An aspartate on a helix of L-carnitine dehydrogenase from Rhodobacterales sits near the middle of the site studied here, close to a hydrophobic patch and a strand available for backbone pairing. A 63-residue minibinder covers this surface with a helix, a loop and a strand of its own. All structures and changes in binding described here come from calculation, and none has been measured.

Target sequence: MFERDWVCTDLQTVPKEWIDYNDHMNMAYYVMVFDTGLDEILDRKLGAGQSYTEASGQGPFVVQNHVHYIGELVEGDQFYCQYLLLAGDAKRVHIAGEMHKQSDGGLVCVMEQVLINVDHATRRSTPYPQDIQERIKELVAAHAEIPRPTQLGCSIGLHRQ

Starting binder: MIRYRNASPRLQEHVELLLELMNRGRPRHLADRVTFTFTDRDDVVAEVTFERRGDGEWVIVDD

The binder's first helix lies over target Met27, Ala28 and Tyr29. Its loop crosses target Asp35, the central aspartate, and its first strand pairs with the target's. Every substitution is made in the binder and compared with the baseline, the best design so far.

## Leu18→Met

Problem: What does Leu18→Met do in the first helix?

Solution: It is predicted to be neutral. Methionine rests against target Ala28 and Val31 just as leucine does, so a flexible chain of similar size seems to serve equally well. The baseline stays.

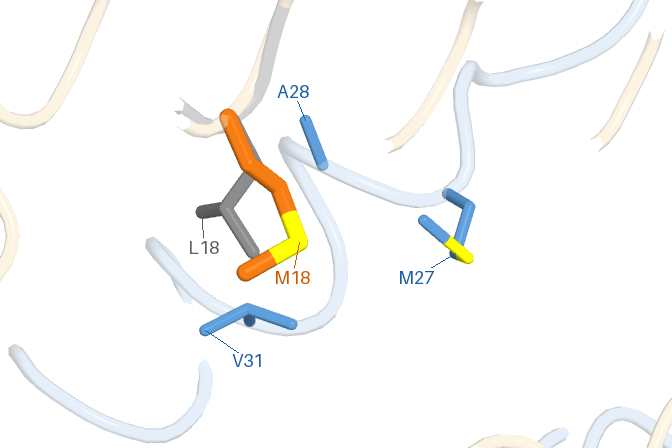
Leu18→Met (old side chain gray, new one orange) with target Met27, Ala28 and Val31 (blue). Only one of the repeated predictions is pictured each time, with dashes for its possible hydrogen bonds; the text counts only contacts that most of the models share.

## Asp40→Tyr

Problem: How does Asp40→Tyr, at the end of the first strand, fare?

Solution: It scores level with the baseline and is not kept. Aspartate only grazes target Tyr69, whereas tyrosine packs against target Met27 and Tyr69 and hydrogen-bonds to Glu72. Among other gains and losses, binder Thr39 and Arg41 each give up some packing, which may offset the benefit.

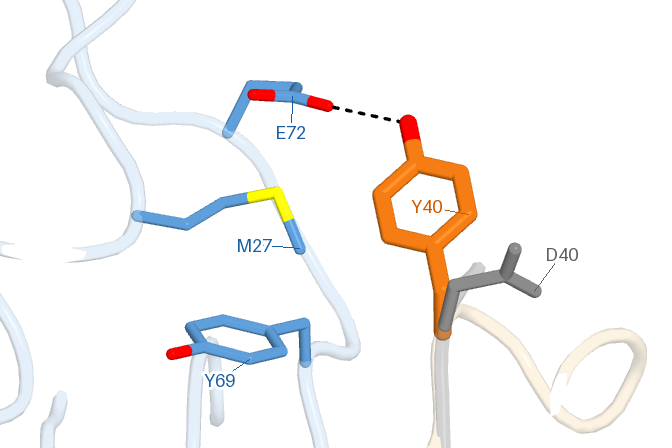
Asp40→Tyr with target Met27, Tyr69 and Glu72.

## Arg28→Tyr

Problem: What follows from Arg28→Tyr in the loop?

Solution: The variant is expected to be a much weaker binder and is dropped. Arginine makes a salt bridge with target Asp39, and its backbone hydrogen-bonds to target Asp35. With tyrosine, no reliable bound structure emerges, so the contacts cannot show whether lost charge or the new ring is responsible.

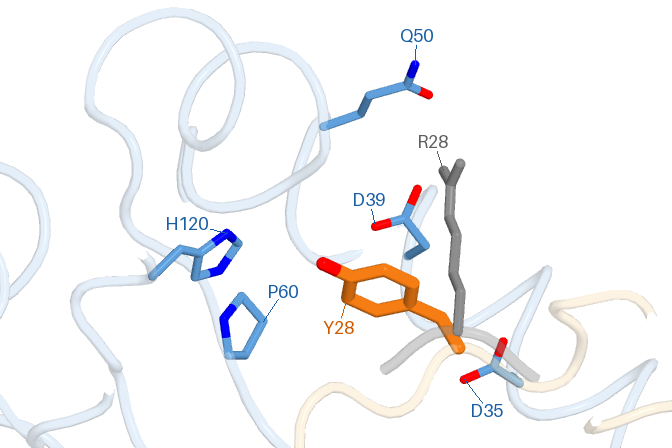
Arg28→Tyr with target Asp35, Asp39, Gln50, Pro60 and His120.

## Arg28→Leu

Problem: And what of Arg28→Leu at the same position?

Solution: The calculation has no clear preference, so arginine stays. Leucine gives up the salt bridge to target Asp39 but retains the backbone bond to target Asp35. The charge therefore looks dispensable, and tyrosine's difficulty more likely lies in its bulky, rigid ring.

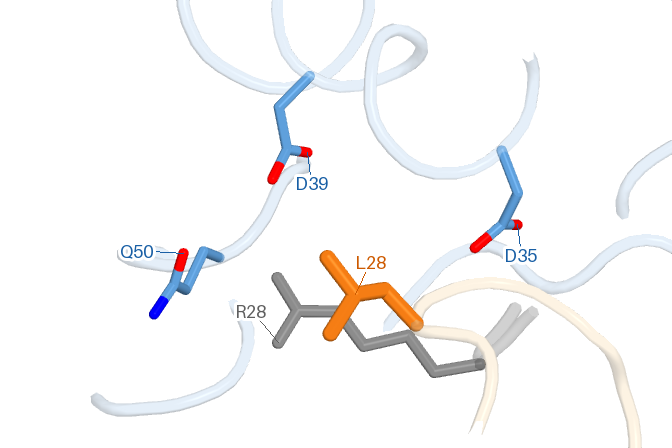
Arg28→Leu with target Asp35, Asp39 and Gln50.

## Arg26→Lys

Problem: How does the loop respond to Arg26→Lys?

Solution: The substitution is predicted to improve binding and enters the baseline. Lysine keeps arginine's packing against target Met32 but not its salt bridge to target Asp35. Elsewhere, binder Thr35 gains a backbone bond to target Val63, while binder Arg41 stops packing against target Tyr69. Both shifts also occur with the neutral Arg28→Leu, so the contacts leave the gain unexplained.

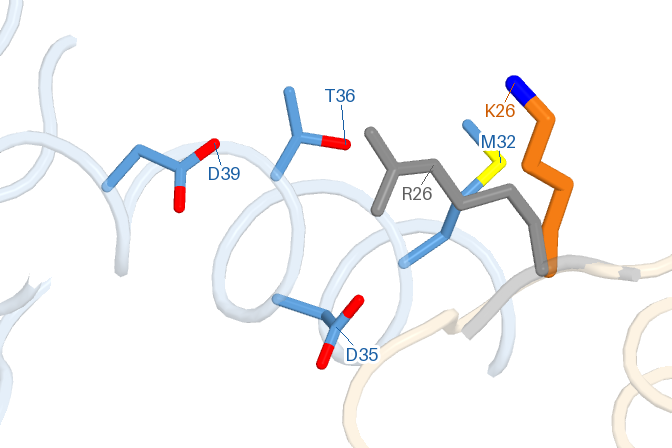
Arg26→Lys with target Met32, Asp35, Thr36 and Asp39.

## His29→Asn

Problem: What is the effect of His29→Asn, farther along the loop?

Solution: It scores below the baseline, and histidine is retained. Asparagine still hydrogen-bonds to target Asp35 and Asp39 and pairs with the backbone of target Val62. However, it loses histidine's packing against target Asp35 and Leu38, along with the backbone-mediated bonds to Asp35. The ring probably fills space that a smaller amide cannot.

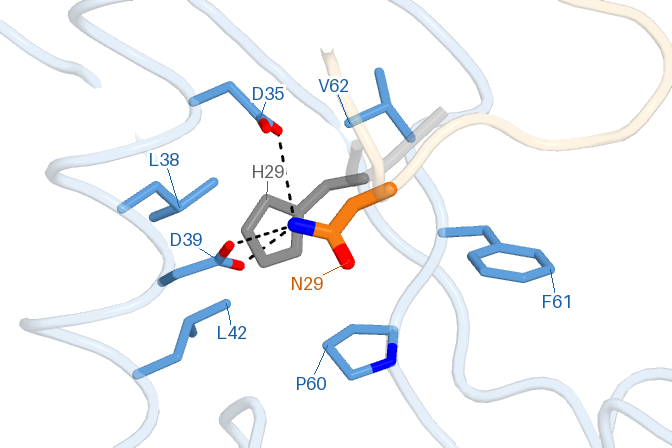
His29→Asn with target Asp35, Leu38, Asp39, Leu42, Pro60, Phe61 and Val62.

## Thr39→Lys

Problem: Where does Thr39→Lys, in the first strand, leave the design?

Solution: Predicted binding is about the same, and the baseline stands. Threonine's hydrogen bond to target His66 disappears, as does the salt bridge from binder Arg41 to target Glu72. Backbone pairing with target Val67 and Tyr69 and packing against His68 persist, and these seem to matter more.

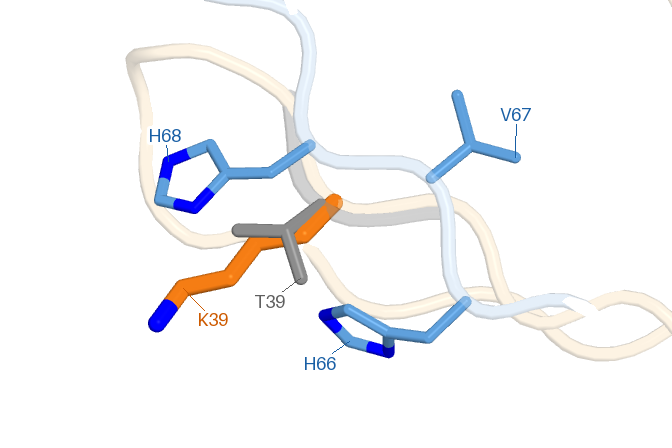
Thr39→Lys with target His66, Val67 and His68.

## Ala31→Glu

Problem: What happens with Ala31→Glu, shortly before the first strand?

Solution: The calculation strongly disfavors it, so alanine stays. Alanine pairs with the backbone of target Val62 and nestles against Val63. Glutamate does neither and only brushes target Arg123. Binder His29 and Thr35 also lose hydrogen bonds, suggesting that the longer side chain pushes this segment out of place.

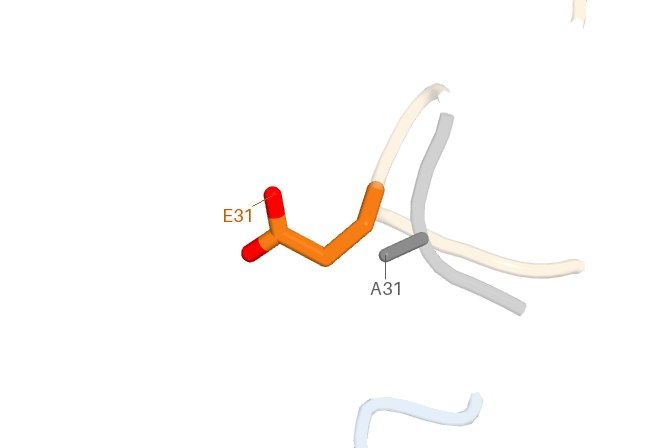
Ala31→Glu, with the old binder laid onto the new pose and no target residue near enough to draw.

## Ala31→Lys

Problem: How does the opposite charge, Ala31→Lys, compare with the baseline?

Solution: It scores far below and is discarded. Lysine keeps the backbone bond to target Val62 and packs against target Phe61, Val63 and Val118. Despite some gains elsewhere, binder His14, Leu17 and Lys26 lose contacts with target Asp20, Tyr29 and Met32, respectively. Since both charges fare badly, this position probably needs a small, uncharged residue.

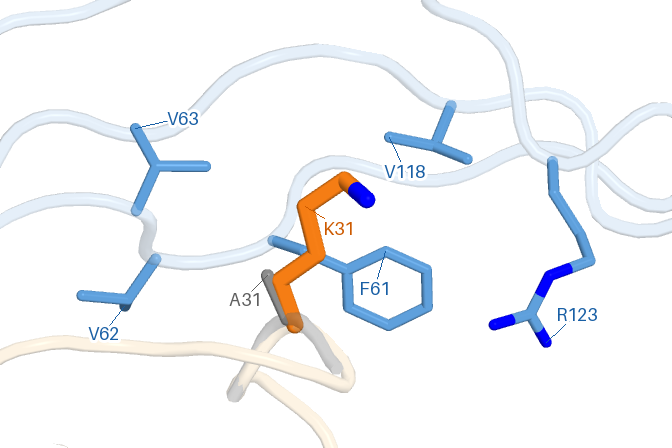
Ala31→Lys with target Phe61, Val62, Val63, Val118 and Arg123.

## Thr35→Phe

Problem: What does Thr35→Phe do within the first strand?

Solution: It is predicted to be severely deleterious and is not adopted. Threonine makes backbone hydrogen bonds with target Val63 and Asn65, but the variant yields no trustworthy complex. Replacing a compact, strand-favoring residue with a large ring may obstruct the pairing.

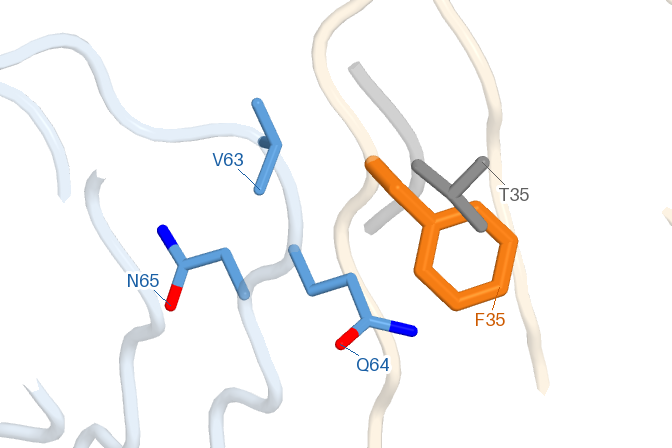
Thr35→Phe, with the variant laid onto the earlier design's pose, beside target Val63, Gln64 and Asn65.

## Pro27→Ile

Problem: What comes of Pro27→Ile in the loop?

Solution: This variant is expected to be a stronger binder and becomes the baseline, with Lys26 carried along. Proline packs against target Asp35 alone, while isoleucine also reaches target Met32. Its branched hydrocarbon plausibly covers more of the greasy methionine, and removing proline may also let the loop relax.

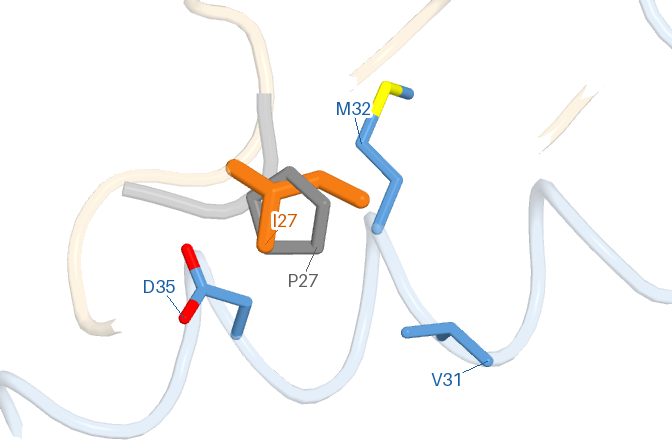
Pro27→Ile with target Val31, Met32 and Asp35.

## Leu18→Phe

Problem: How does the first helix take Leu18→Phe?

Solution: The substitution is predicted to impair binding greatly, so leucine remains. In this baseline leucine touches target Val31, and phenylalanine adds target Ala28. Yet binder Arg10 loses its salt bridge to target Asp20, and binder His29 its hydrogen bond to target Asp39. Given that methionine is tolerated, the stiff ring may be wedging the binder out of position.

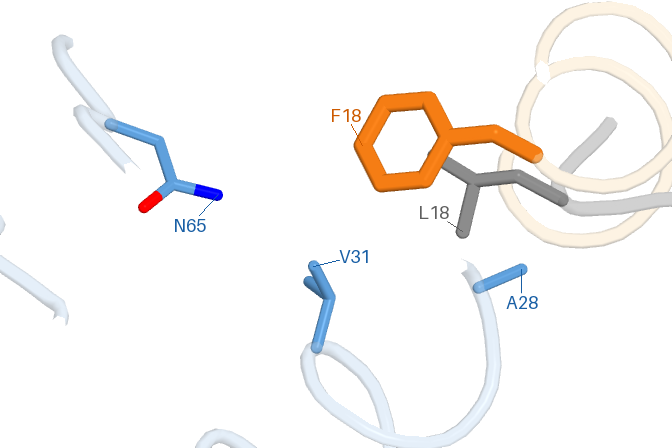
Leu18→Phe with target Ala28, Val31 and Asn65.

## Glu13→Val

Problem: What is the result of Glu13→Val in the same helix?

Solution: It is predicted to be neutral and is not carried forward. Glutamate has only a glancing contact with target Tyr21, and valine has no persistent target partner. The position appears too peripheral to matter much.

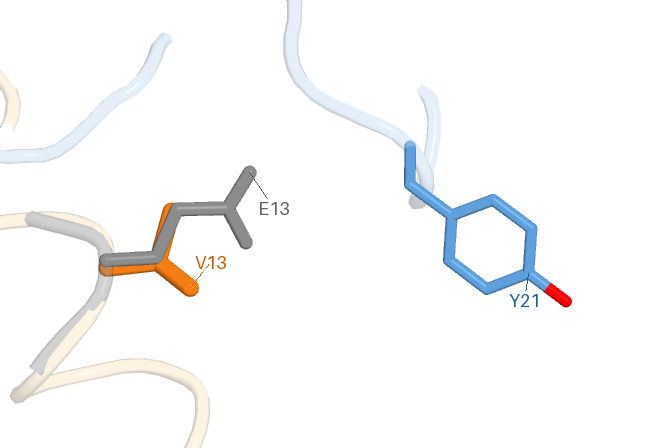
Glu13→Val with target Tyr21.

## Arg10→Lys

Problem: How does Arg10→Lys, early in the first helix, score?

Solution: It scores about even with the baseline, which is unchanged. Arginine forms salt bridges with target Asp20 and Glu72, whereas lysine merely skims target Asn22 and Glu72. These bridges at the rim may be worth little because water competes for the charges.

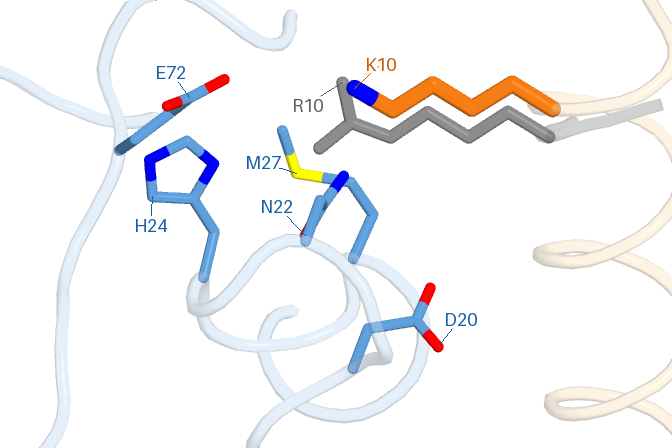
Arg10→Lys with target Asp20, Asn22, His24, Met27 and Glu72.

## Thr37→Leu

Problem: What does the calculation make of Thr37→Leu in the first strand?

Solution: It is neither favored nor disfavored, and threonine stays. Both residues pair with the backbone of target Asn65 and Val67 and lie against target His66. The main chain seems to do most of the work here.

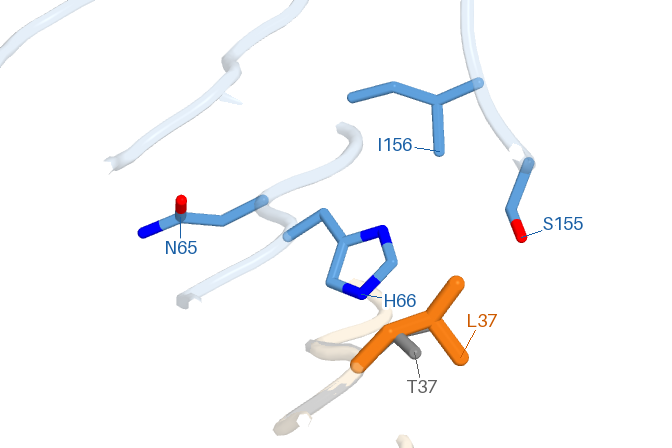
Thr37→Leu with target Asn65, His66, Ser155 and Ile156.

## Leu17→Tyr

Problem: What follows from Leu17→Tyr in the first helix?

Solution: Binding is expected to change little, so the baseline holds. Leucine packs against target Asn26, Ala28 and Tyr29, and tyrosine keeps all but Tyr29. This position apparently has room for a ring, unlike binder position 18.

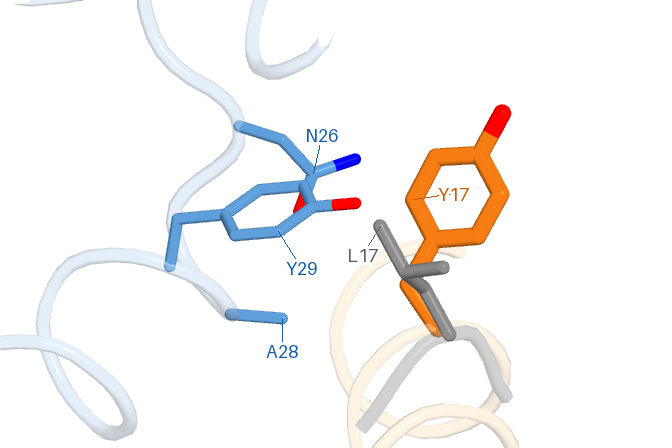
Leu17→Tyr with target Asn26, Ala28 and Tyr29.

## Leu17→Ile

Problem: How does Leu17→Ile fare?

Solution: It too is predicted to be neutral, and leucine is kept. Isoleucine holds target Asn26 and Ala28 but misses Tyr29, and binder Arg10 loses its bridge to target Asp20. Covering the asparagine and alanine seems sufficient for all three side chains.

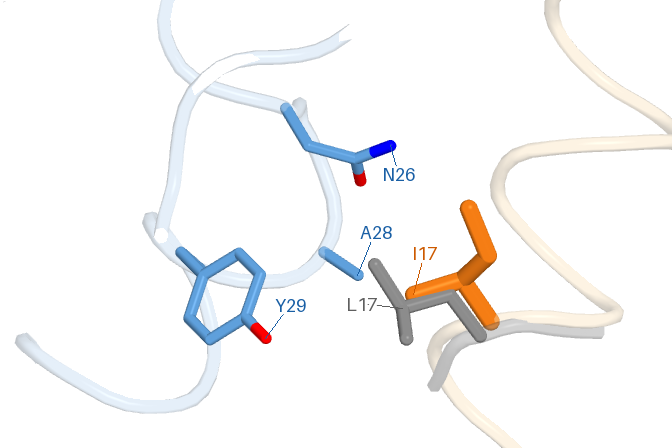
Leu17→Ile with target Asn26, Ala28 and Tyr29.

## The resulting design

The best design combines Arg26→Lys and Pro27→Ile. It scores far above the starting binder, and its interface is predicted with confidence.

Final binder: MIRYRNASPRLQEHVELLLELMNRGKIRHLADRVTFTFTDRDDVVAEVTFERRGDGEWVIVDD

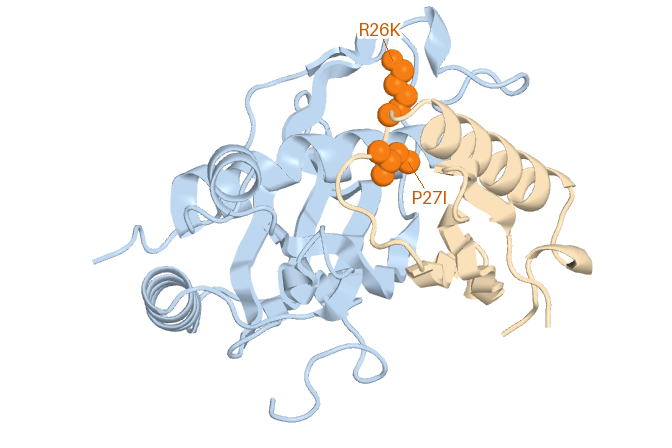
The whole final complex, with the target pale blue, the binder pale orange and the side chains that differ from the start as orange spheres.

## What this target wants

The predictions favor a binder whose loop fits closely over target Met32 and Asp35. Lysine is preferred to arginine at binder position 26, and isoleucine to proline at 27. Position 28 accepts arginine or leucine, while 29 does better with histidine, which combines hydrogen bonding with packing against target Asp35 and Leu38.

They also favor unbroken backbone pairing from target Val62 to Tyr69, with a small alanine at binder position 31 and a compact threonine at 35. Binder positions 37 and 39 tolerate longer side chains. In the helix, leucine or methionine suits position 18, against target Val31, and position 17 accepts varied nonpolar or aromatic shapes.

The calculation argues against large aromatic rings at binder positions 18, 28 and 35 and long charged side chains at 31. Extra contacts alone do not ensure a predicted gain, and the salt bridges from binder Arg10, Arg26 and Arg28 each appear expendable.